# Designing a nanobody against a DUF4326 protein

The target is a DUF4326 domain-containing protein from Streptosporangiaceae.

Target sequence: MPHRVKVEGDRFHGRVPEGAEYVGREFPGHRRSPFANPHSLSETGCRVCGGRVHRRSQVIELYLAHLREHPELVERARRELRGKELACWCDPDQECHADALPAVVAGAEP

Starting nanobody, numbered sequentially along the chain: QVQLQESGGGLVQAGGSLRLSCTTSGFISSNTDMSWFRQAPGEEREFVGAIDLRTGKLYYADSVKGRFTISRDNAKNTFYLQMNSLKTEDTAVYYCAALERDGYDGYFGGFTYYWGQGTQVTVSS

Modelled complex:
């Protein structure tokens, strides 16, 4: 069963574990994933939402809404993420947008 | 919106030194890394180094460690890249960037990038 793995190293020397697929935003050496959450947990505000500051649960709810609005992204996830561990920066005990993806990849509707 | 303006680029002989400046205006949160990148013709932009505005911690690419130093002057809203022992391989357009960390305490989900316009550094042999 696919599960989430954490990117190794510091934010400027991050390494995606071998065989995992990165699903987060851009950092040095790694392009933004098409599966990144467009909604930000920025202290200065989410630019997509006109500068609104979100709580973590809110940004994850917005990601689920994003998936519902983009069936092409869901189809891409089912094609590209099947059988893969999903890499992001969140610690294992934190909620993350990546936690929504395994059920969707297995065929659930978001 | 933060604005960034680089200066100090130019032509320098190998073994020489050059100091780049990045003057900032507008709001920059403490949850930001002020950073330098460079791009040689036909290559992707490459990380050079950064300073964490909250802690002052410095980060450098392995290729520049020991030769380049990042510093800041808060009174002038200016960040510097001191480049010593320059090599022809250092020839590139150098960019100042503000890299806003995405997330709250203990969370990092990537950066939002704000770029300067770039300044050319040419190292001749």
């Amino acid at each position: 069963m696919p599960h989430r793995v954490k990117v190794e190293g510091d934010r400027f020397h991050g390494r995606v574990p071998e065989g995992a697929e990165y699903v987060g935003r851009e950092f040095p050496g790694h392009r933004r994933s098409p599966f990144a959450n467009p909604h930000s947990l920025s202290e200065t505000g989410c630019r997509v939402c006109g500068g609104r500051v979100h709580r973590r649960s809110q940004v994850i709810e917005l990601y689920l809404a994003h998936l519902r609005e983009h069936p092409e992204l869901v189809e891409r996830a089912r094609r590209e993420l099947r059988g893969k561990e999903l890499a992001c920066w969140c610690d294992p005990d934190q909620e993350c947008h990546a936690d929504a993806l395994p059920a969707v990849v297995a065929g659930a509707e978001p | 919106q933060v604005q960034l303006q680089e200066s100090g680029g130019g032509l320098v002989q190998a073994g020489g030194s050059l100091r780049l400046s990045c003057t900032t205006s507008g709001f920059i949160s403490s949850n930001t890394d002020m950073s330098w990148f460079r791009q040689a013709p036909g290559e992707e932009r490459e990380f050079v180094g950064a300073i964490d505005l909250r802690t002052g911690k410095l980060y450098y690419a392995d290729s520049v460690k020991g030769r380049f130093t990042i510093s800041r002057d808060n009174a002038k809203n200016t960040f510097y890249l001191q480049m010593n022992s320059l090599k022809t391989e250092d020839t590139a357009v150098y960019y100042c960037a503000a890299l806003e960390r995405d997330g709250y305490d203990g969370y990092f989900g990537g950066f939002t990038y704000y770029w300067g316009q770039g300044t050319q550094v040419t190292v001749s042999s």

All structures and effects described here are computed predictions, and none has been confirmed by experiment.

## Around the target's Phe12 and Pro28

What happens when the binder changes leucine 99 to tryptophan and tyrosine 113 to asparagine? In CDR3, Leu99 grazes target Phe12 and Tyr113 rests on target Glu26. The mutant is expected to reduce affinity. Trp99 reaches target Pro28 and Asn113 hydrogen-bonds to Glu26, but the binder shifts, and contacts lost with target Arg25 and Arg56 may outweigh these additions.

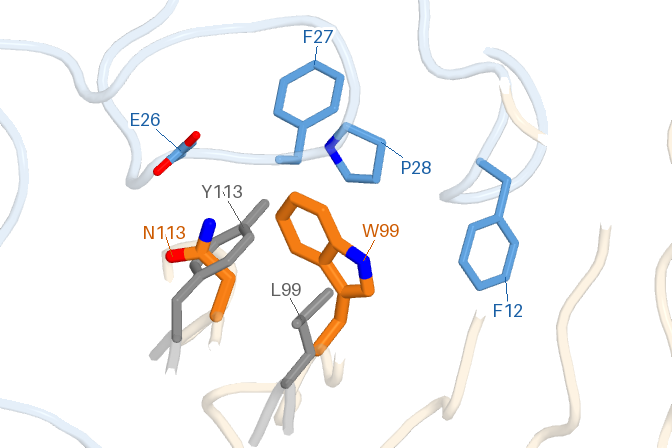
Leucine 99 to tryptophan and tyrosine 113 to asparagine, with old side chains gray, new ones orange, and target Phe12, Glu26, Phe27 and Pro28 blue. Each close-up shows one of several predicted models, with close polar atoms joined by dashes; the discussion ignores those that don't recur across predictions.

What about arginine 101 to tyrosine with phenylalanine 111 to leucine? Arg101 lies against the like-charged target Arg11, while Phe111 nestles among target Arg11, Phe12, Phe27 and Pro28. A large loss is predicted. No reliable binding pose emerges, so contacts cannot explain the result.

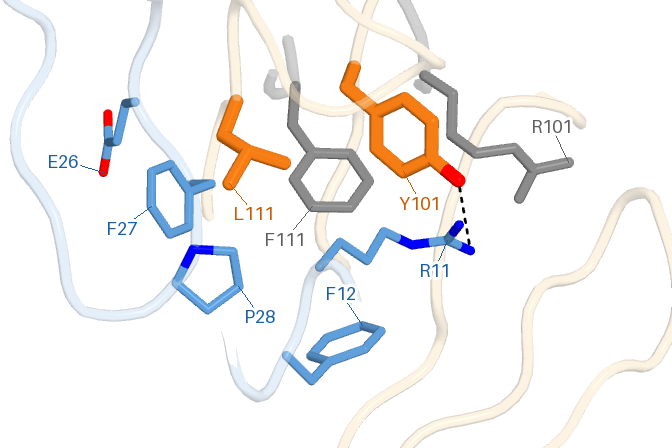
Arginine 101 to tyrosine and phenylalanine 111 to leucine, with target Arg11, Phe12, Phe27 and Pro28.

How do arginine 54 to lysine and tyrosine 113 to isoleucine fare? Arg54, in CDR2, forms a salt bridge with target Glu43, and Tyr113 touches only target Glu26. These swaps are expected to enhance affinity, and the mutant becomes the working design. Lys54 keeps the bridge, Ile113 spreads across target Glu26, Phe27 and Pro28, and binder Leu99 settles onto target Phe12 and Pro28. Fuller coverage of this nonpolar patch is the likely benefit.

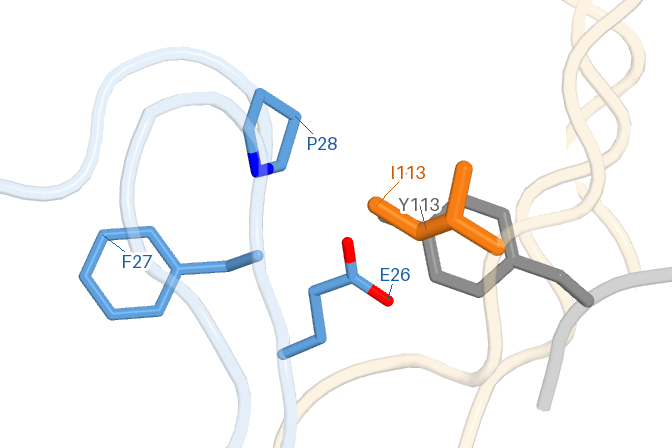
Tyrosine 113 to isoleucine beside target Glu26, Phe27 and Pro28.

What follows from aspartate 33 to proline, tyrosine 59 to leucine and isoleucine 113 to threonine? Asp33 in CDR1 pairs with target Arg11, Tyr59 in CDR2 hydrogen-bonds to it, and both touch target Phe12. Ile113 covers target Glu26 through Pro28. Predicted affinity falls sharply. In a shifted pose, Pro33 and Leu59 meet Phe12 and Pro28, while Thr113 holds only Glu26. Losing both a salt bridge and nonpolar coverage probably contributes.

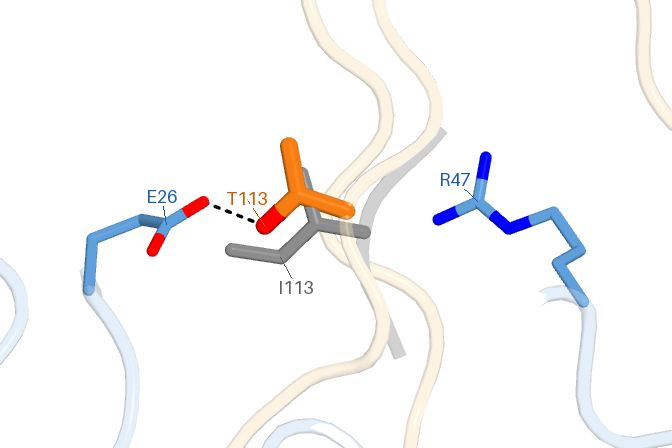
Isoleucine 113 to threonine near target Glu26 and Arg47, with the old binder overlaid on the new pose.

What do threonine 112 to tyrosine and isoleucine 113 to tyrosine do? Thr112 only brushes target Arg25, next to Ile113 on the Glu26 to Pro28 stretch. The result is a predicted loss. Tyr112 finds target Ser40 and Arg47, but the pose moves and Tyr113 contacts Glu26 alone, apparently undoing the earlier improvement in packing.

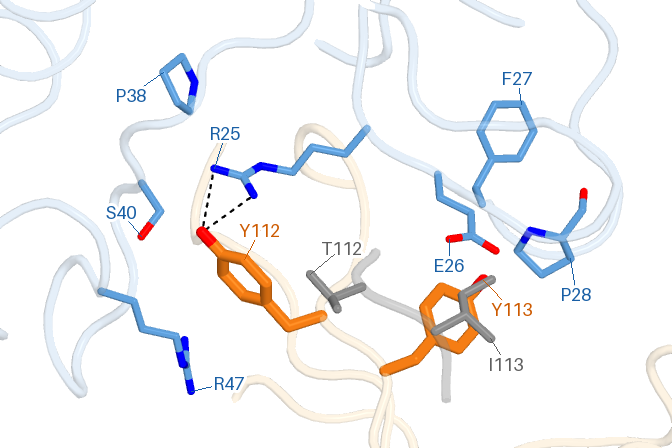
Threonine 112 to tyrosine and isoleucine 113 to tyrosine, with target Arg25 through Pro28, Ser40 and Arg47.

## CDR3 and the target's arginines

What comes of serine 29 to threonine, tyrosine 107 to aspartate and isoleucine 113 to valine? Ser29 skims target Thr44, Tyr107 leans on target Leu41, Arg56 and Cys90, and Ile113 spans target Glu26 through Pro28. The combination is expected to reduce affinity greatly. Thr29 has no lasting contact, Val113 reaches only Glu26, and Asp107 lands near target Asp91. Charge repulsion may compound the lost packing.

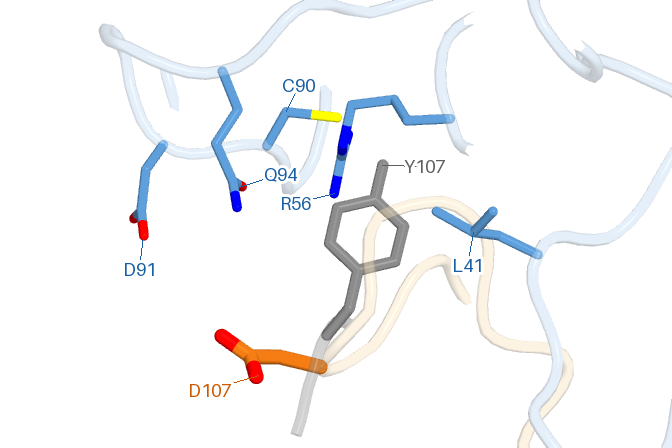
Tyrosine 107 to aspartate among target Leu41, Arg56, Cys90 and Asp91.

How does the binder respond to arginine 101 to tyrosine, tyrosine 107 to leucine and threonine 112 to aspartate? Arg101 abuts target Arg11, Tyr107 contacts target Leu41, Arg56 and Cys90, and Thr112 hardly reaches target Arg25. A gain is predicted, and all three swaps enter the working design. Tyr101 meets Arg11 without repulsion, Leu107 lies on target Arg11 and Trp89, and binder Phe108 takes over Leu41 and Arg56. Asp112 bridges to target Arg25 and Arg32, a charge match that plausibly helps, though no swap is tested alone.

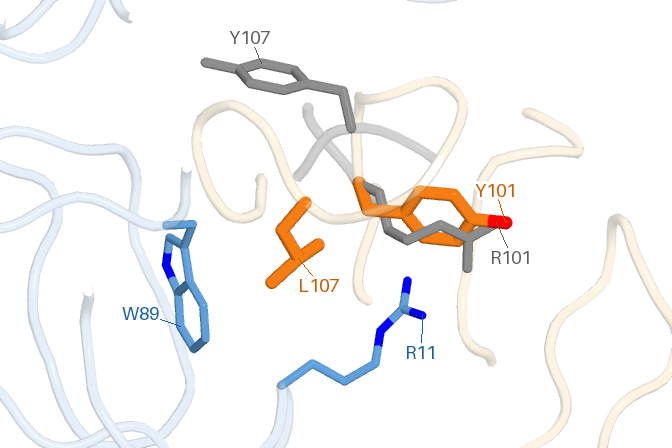
Tyrosine 107 to leucine and arginine 101 to tyrosine near target Arg11 and Trp89, with the old binder overlaid on the new pose.

What if tyrosine 101 to arginine and leucine 107 to tyrosine accompany isoleucine 113 to phenylalanine? Tyr101 and Leu107 share target Arg11, Leu107 also touches target Trp89, and Ile113 covers target Glu26 through Pro28. Affinity is expected to drop. Arg101 brings back the like charge, Tyr107 returns to its former site, and Phe113 misses Pro28. Any of these could contribute.

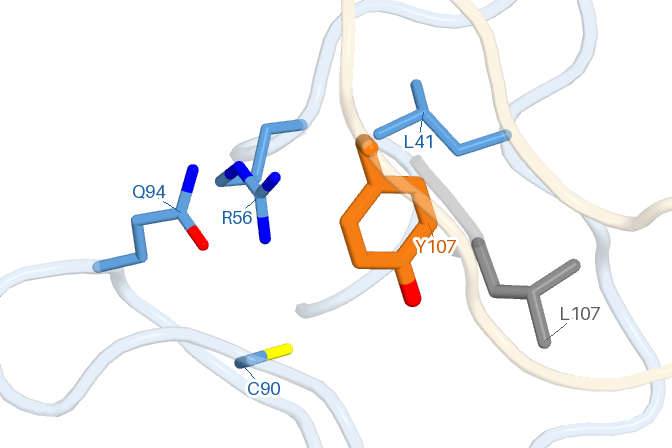
Leucine 107 to tyrosine near target Leu41, Arg56 and Cys90, with the old binder overlaid on the new pose.

And tyrosine 101 to arginine with aspartate 112 to tyrosine and isoleucine 113 to phenylalanine? Tyr101 and Ile113 sit as before, and Asp112 pairs with target Arg25 and Arg32. This mutant carries a predicted loss. Arg101 again adjoins target Arg11, Phe113 retains the isoleucine's partners, and Tyr112 hydrogen-bonds to Arg25 while touching target Ser40 and Arg47. These neutral contacts seem a poor substitute for salt bridges.

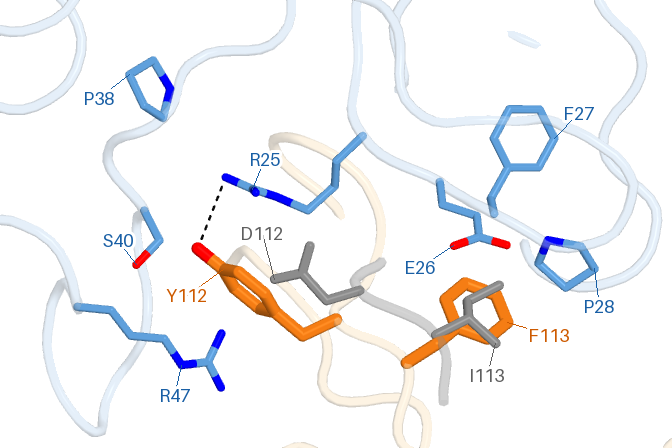
Aspartate 112 to tyrosine and isoleucine 113 to phenylalanine, with target Arg25 through Pro28, Ser40 and Arg47.

Where do tyrosine 101 to arginine, leucine 107 to tyrosine and aspartate 112 to tyrosine lead? The first two positions contact target Arg11, Leu107 also meets target Trp89, and Asp112 holds its salt bridges. The predicted loss is large. Arg101 and Tyr107 keep those partners, but Tyr112 gives up the bridges, and binder Lys54 parts from target Glu43. With Ile113 unchanged here, lost charge pairing is again a plausible cause.

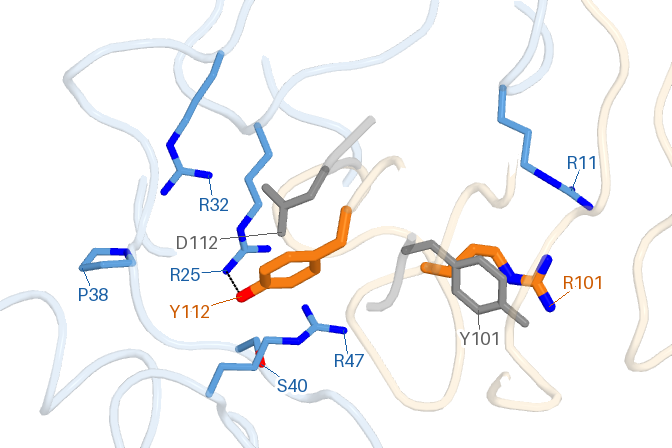
Aspartate 112 to tyrosine and tyrosine 101 to arginine, with target Arg11, Arg25, Arg32 and Arg47.

## The pocket by the target's Leu41 and His97

What is the effect of tyrosine 59 to isoleucine, tyrosine 101 to arginine and phenylalanine 108 to tyrosine? Tyr59 touches target Phe12, Tyr101 touches target Arg11, and Phe108 sits among target Leu41, Arg56, Val59 and Cys90. This mutant is expected to enhance affinity and becomes the working design. Ile59 stays on Phe12, and binder Asp52 regains a salt bridge to Arg11 despite Arg101 nearby. Tyr108 extends to target Cys96 and His97, hydrogen-bonding to target Asn37 and the His97 backbone. Its hydroxyl likely suits the polar groups in this otherwise greasy pocket, though the swaps share the credit.

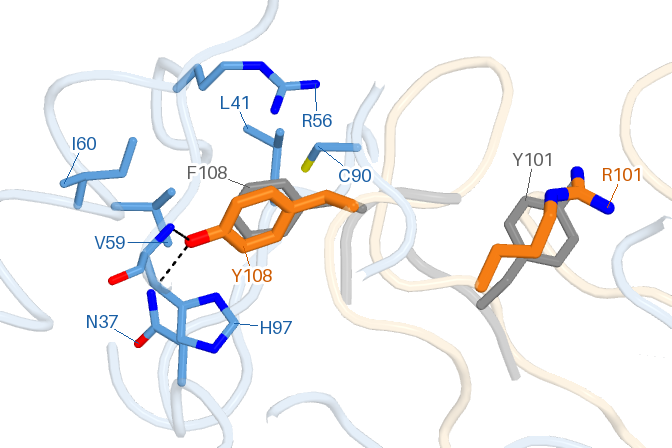
Phenylalanine 108 to tyrosine and tyrosine 101 to arginine, with target Asn37, Leu41, Val59, Cys90 and His97.

How about isoleucine 59 to tyrosine, tyrosine 108 to serine and phenylalanine 111 to glycine? Ile59 rests on target Phe12, Tyr108 fills the pocket, and Phe111 contacts target Arg11, Phe27 and Pro28. A steep loss is predicted. Tyr59 keeps Phe12, but Ser108 touches only target Trp89, and Gly111 retains just a backbone hydrogen bond to target Glu26. Removing both rings probably sacrifices much buried surface.

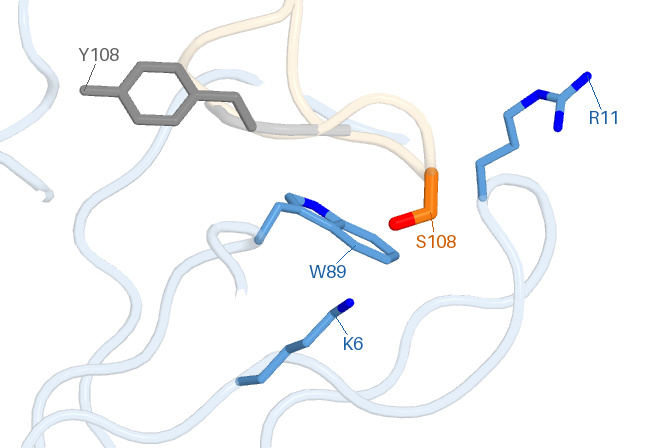
Tyrosine 108 to serine near target Lys6, Arg11 and Trp89, with the old binder overlaid on the new pose.

What results from serine 35 to tyrosine, tyrosine 104 to histidine and leucine 107 to aspartate? Ser35 grazes target Phe12, and Leu107 contacts target Arg11 and Trp89. Tyr104 lies along target Leu41 through Glu43 and Val53, hydrogen-bonding to the target's His54 backbone. Together the swaps are expected to reduce affinity markedly. Tyr35 packs against target Phe12 and Pro28, but His104 and Asp107 scarcely reach the target, which likely costs more.

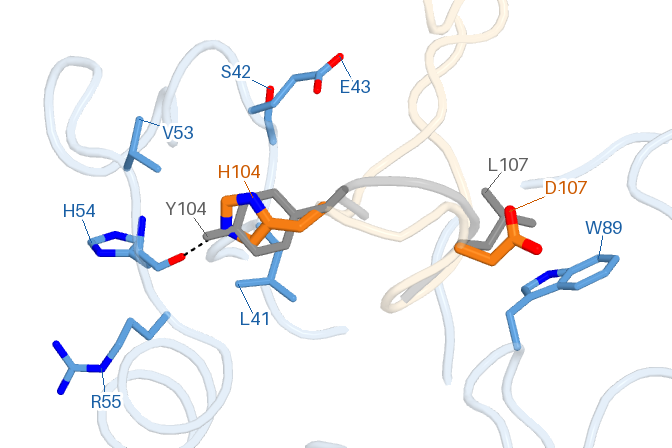
Tyrosine 104 to histidine and leucine 107 to aspartate, with target Leu41 through Glu43, His54 and Trp89.

What changes with aspartate 102 to isoleucine and glycine 109 to tyrosine? Asp102 pairs with target Arg25, touches target Ser40 and bonds to the target's Leu41 backbone. Gly109 makes a backbone hydrogen bond with Arg25. The prediction is a large loss. Ile102 preserves the packing but not the polar bonds. Tyr109 enters the pocket, where it may crowd binder Tyr108, which loses its bond to target Asn37.

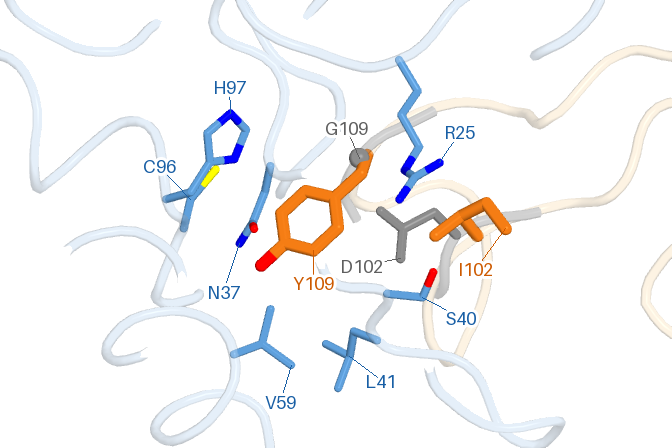
Glycine 109 to tyrosine and aspartate 102 to isoleucine, with target Arg25, Asn37, Ser40, Leu41 and His97.

How do tyrosine 104 to tryptophan, glycine 110 to leucine and tyrosine 114 to phenylalanine compare? Tyr104 lines the target's Leu41 loop, Gly110 lightly meets target Tyr22, Arg25, Glu26 and Trp89, and Tyr114 brushes target Arg47. Expected affinity is far lower. Leu110 touches target Phe27, but neither Trp104 nor Phe114 holds a contact, and binder Leu107 and Gly109 lose interactions too. The added bulk may distort CDR3.

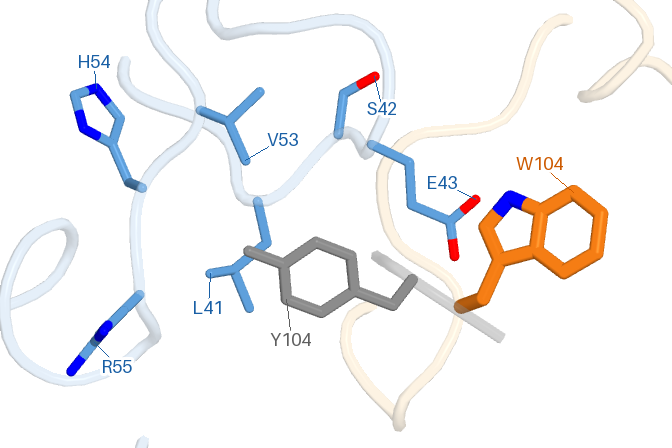
Tyrosine 104 to tryptophan beside target Leu41 through Glu43, Val53 and His54.

What happens with leucine 107 to glutamate and tyrosine 108 to histidine? Leu107 lies on target Arg11 and Trp89, while Tyr108 bonds to target Asn37 and His97. The pair is expected to reduce affinity. Glu107 only skims Arg11, forming no salt bridge, and His108 leaves the pocket for Trp89. Both positions appear to need more nonpolar surface.

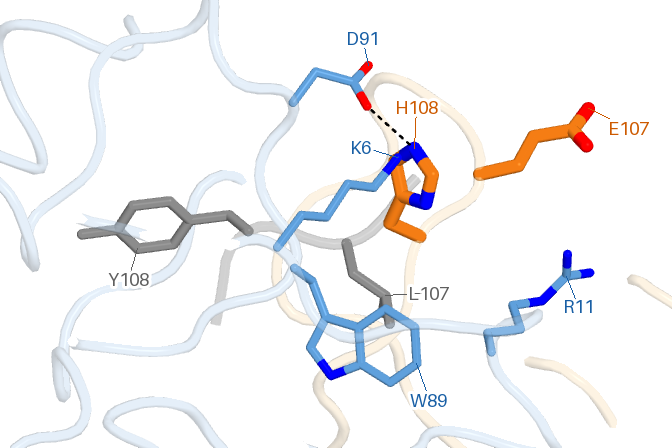
Leucine 107 to glutamate and tyrosine 108 to histidine near target Arg11, Trp89 and Asp91, with the old binder overlaid on the new pose.

## Around the target's Arg25 and Arg47

What do isoleucine 59 to leucine, aspartate 102 to methionine and tyrosine 114 to phenylalanine bring? Ile59 touches target Phe12, Asp102 pairs with target Arg25, and Tyr114 grazes target Arg47. They bring a predicted loss. Leu59 keeps Phe12, Phe114 has no stable partner, and Met102 lies on target Arg25 and Ser40. The missing salt bridge is a likely cost, perhaps softened by a new one between binder Asp105 and target Arg56.

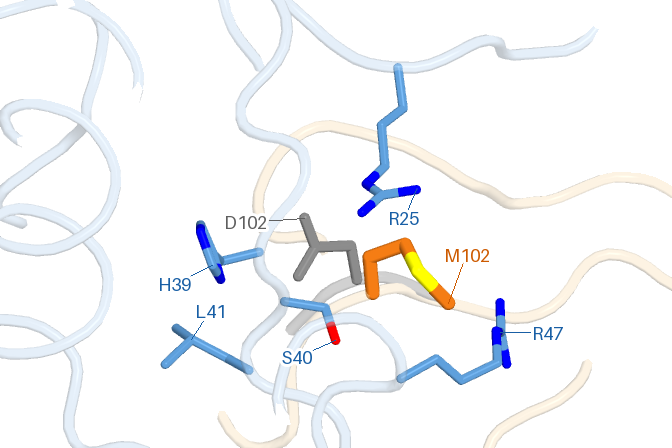
Aspartate 102 to methionine among target Arg25, Ser40, Leu41 and Arg47.

What about serine 29 to tyrosine, leucine 99 to lysine and aspartate 112 to serine? Ser29 now hydrogen-bonds to target Thr44, Leu99 contacts target Phe12 and Pro28, and Asp112 pairs with target Arg25, Arg32 and Arg47. This mutant is expected to reduce affinity severely. Tyr29 rests on Thr44 and Arg47, Lys99 trades its packing for a bond to the target's Arg11 backbone, and Ser112 hardly meets Arg25. Putting charge on a nonpolar patch while removing it from the arginine cluster probably explains the loss.

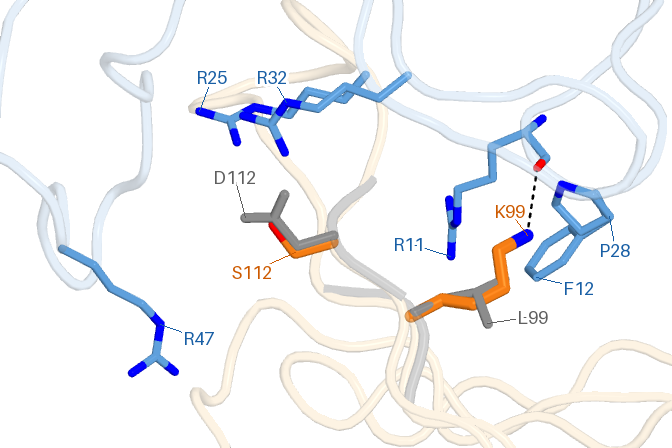
Aspartate 112 to serine and leucine 99 to lysine, with target Phe12, Arg25, Pro28, Arg32 and Arg47.

## The whole interface

The best design carries arginine 54 to lysine, tyrosine 59 to isoleucine, tyrosine 107 to leucine, phenylalanine 108 to tyrosine, threonine 112 to aspartate and tyrosine 113 to isoleucine. Its interface is confidently modelled, with a large predicted gain over the start.

Its sequence: QVQLQESGGGLVQAGGSLRLSCTTSGFISSNTDMSWFRQAPGEEREFVGAIDLKTGKLIYADSVKGRFTISRDNAKNTFYLQMNSLKTEDTAVYYCAALERDGYDGLYGGFDIYWGQGTQVTVSS

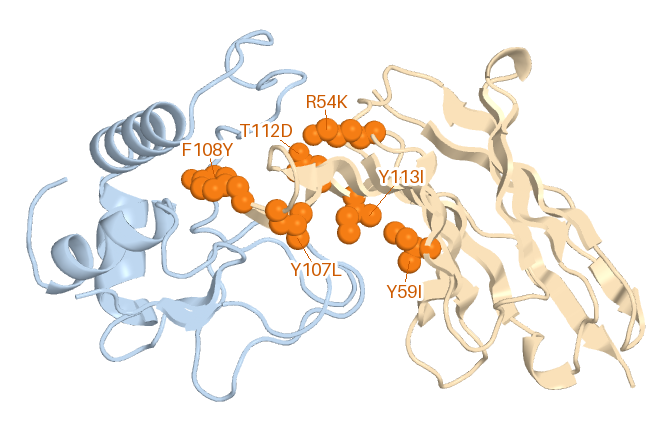
The whole complex, with the target pale blue, the binder pale orange and side chains that differ from the start as orange spheres.

The predictions favor a binder that meets this target's arginines with acidic side chains: Asp112 for target Arg25, Arg32 and Arg47, Asp102 for target Arg25, and Asp33 and Asp52 for target Arg11. They also favor nonpolar cover over target Phe12, Phe27 and Pro28, supplied by binder Ile59, Leu99, Phe111 and Ile113 with framework Phe37 and Phe47. Elsewhere in CDR3, they prefer Tyr104 along the target's Leu41 loop, Leu107 against target Trp89, and Tyr108 hydrogen-bonded in the pocket by target Asn37 and His97.

Because every mutant combines swaps, these preferences are inferences. The predictions argue against neutralizing binder positions 102 or 112, placing charge at 99 or 107, shrinking the rings at 108 or 111, replacing Tyr104, and enlarging Gly109 or Gly110.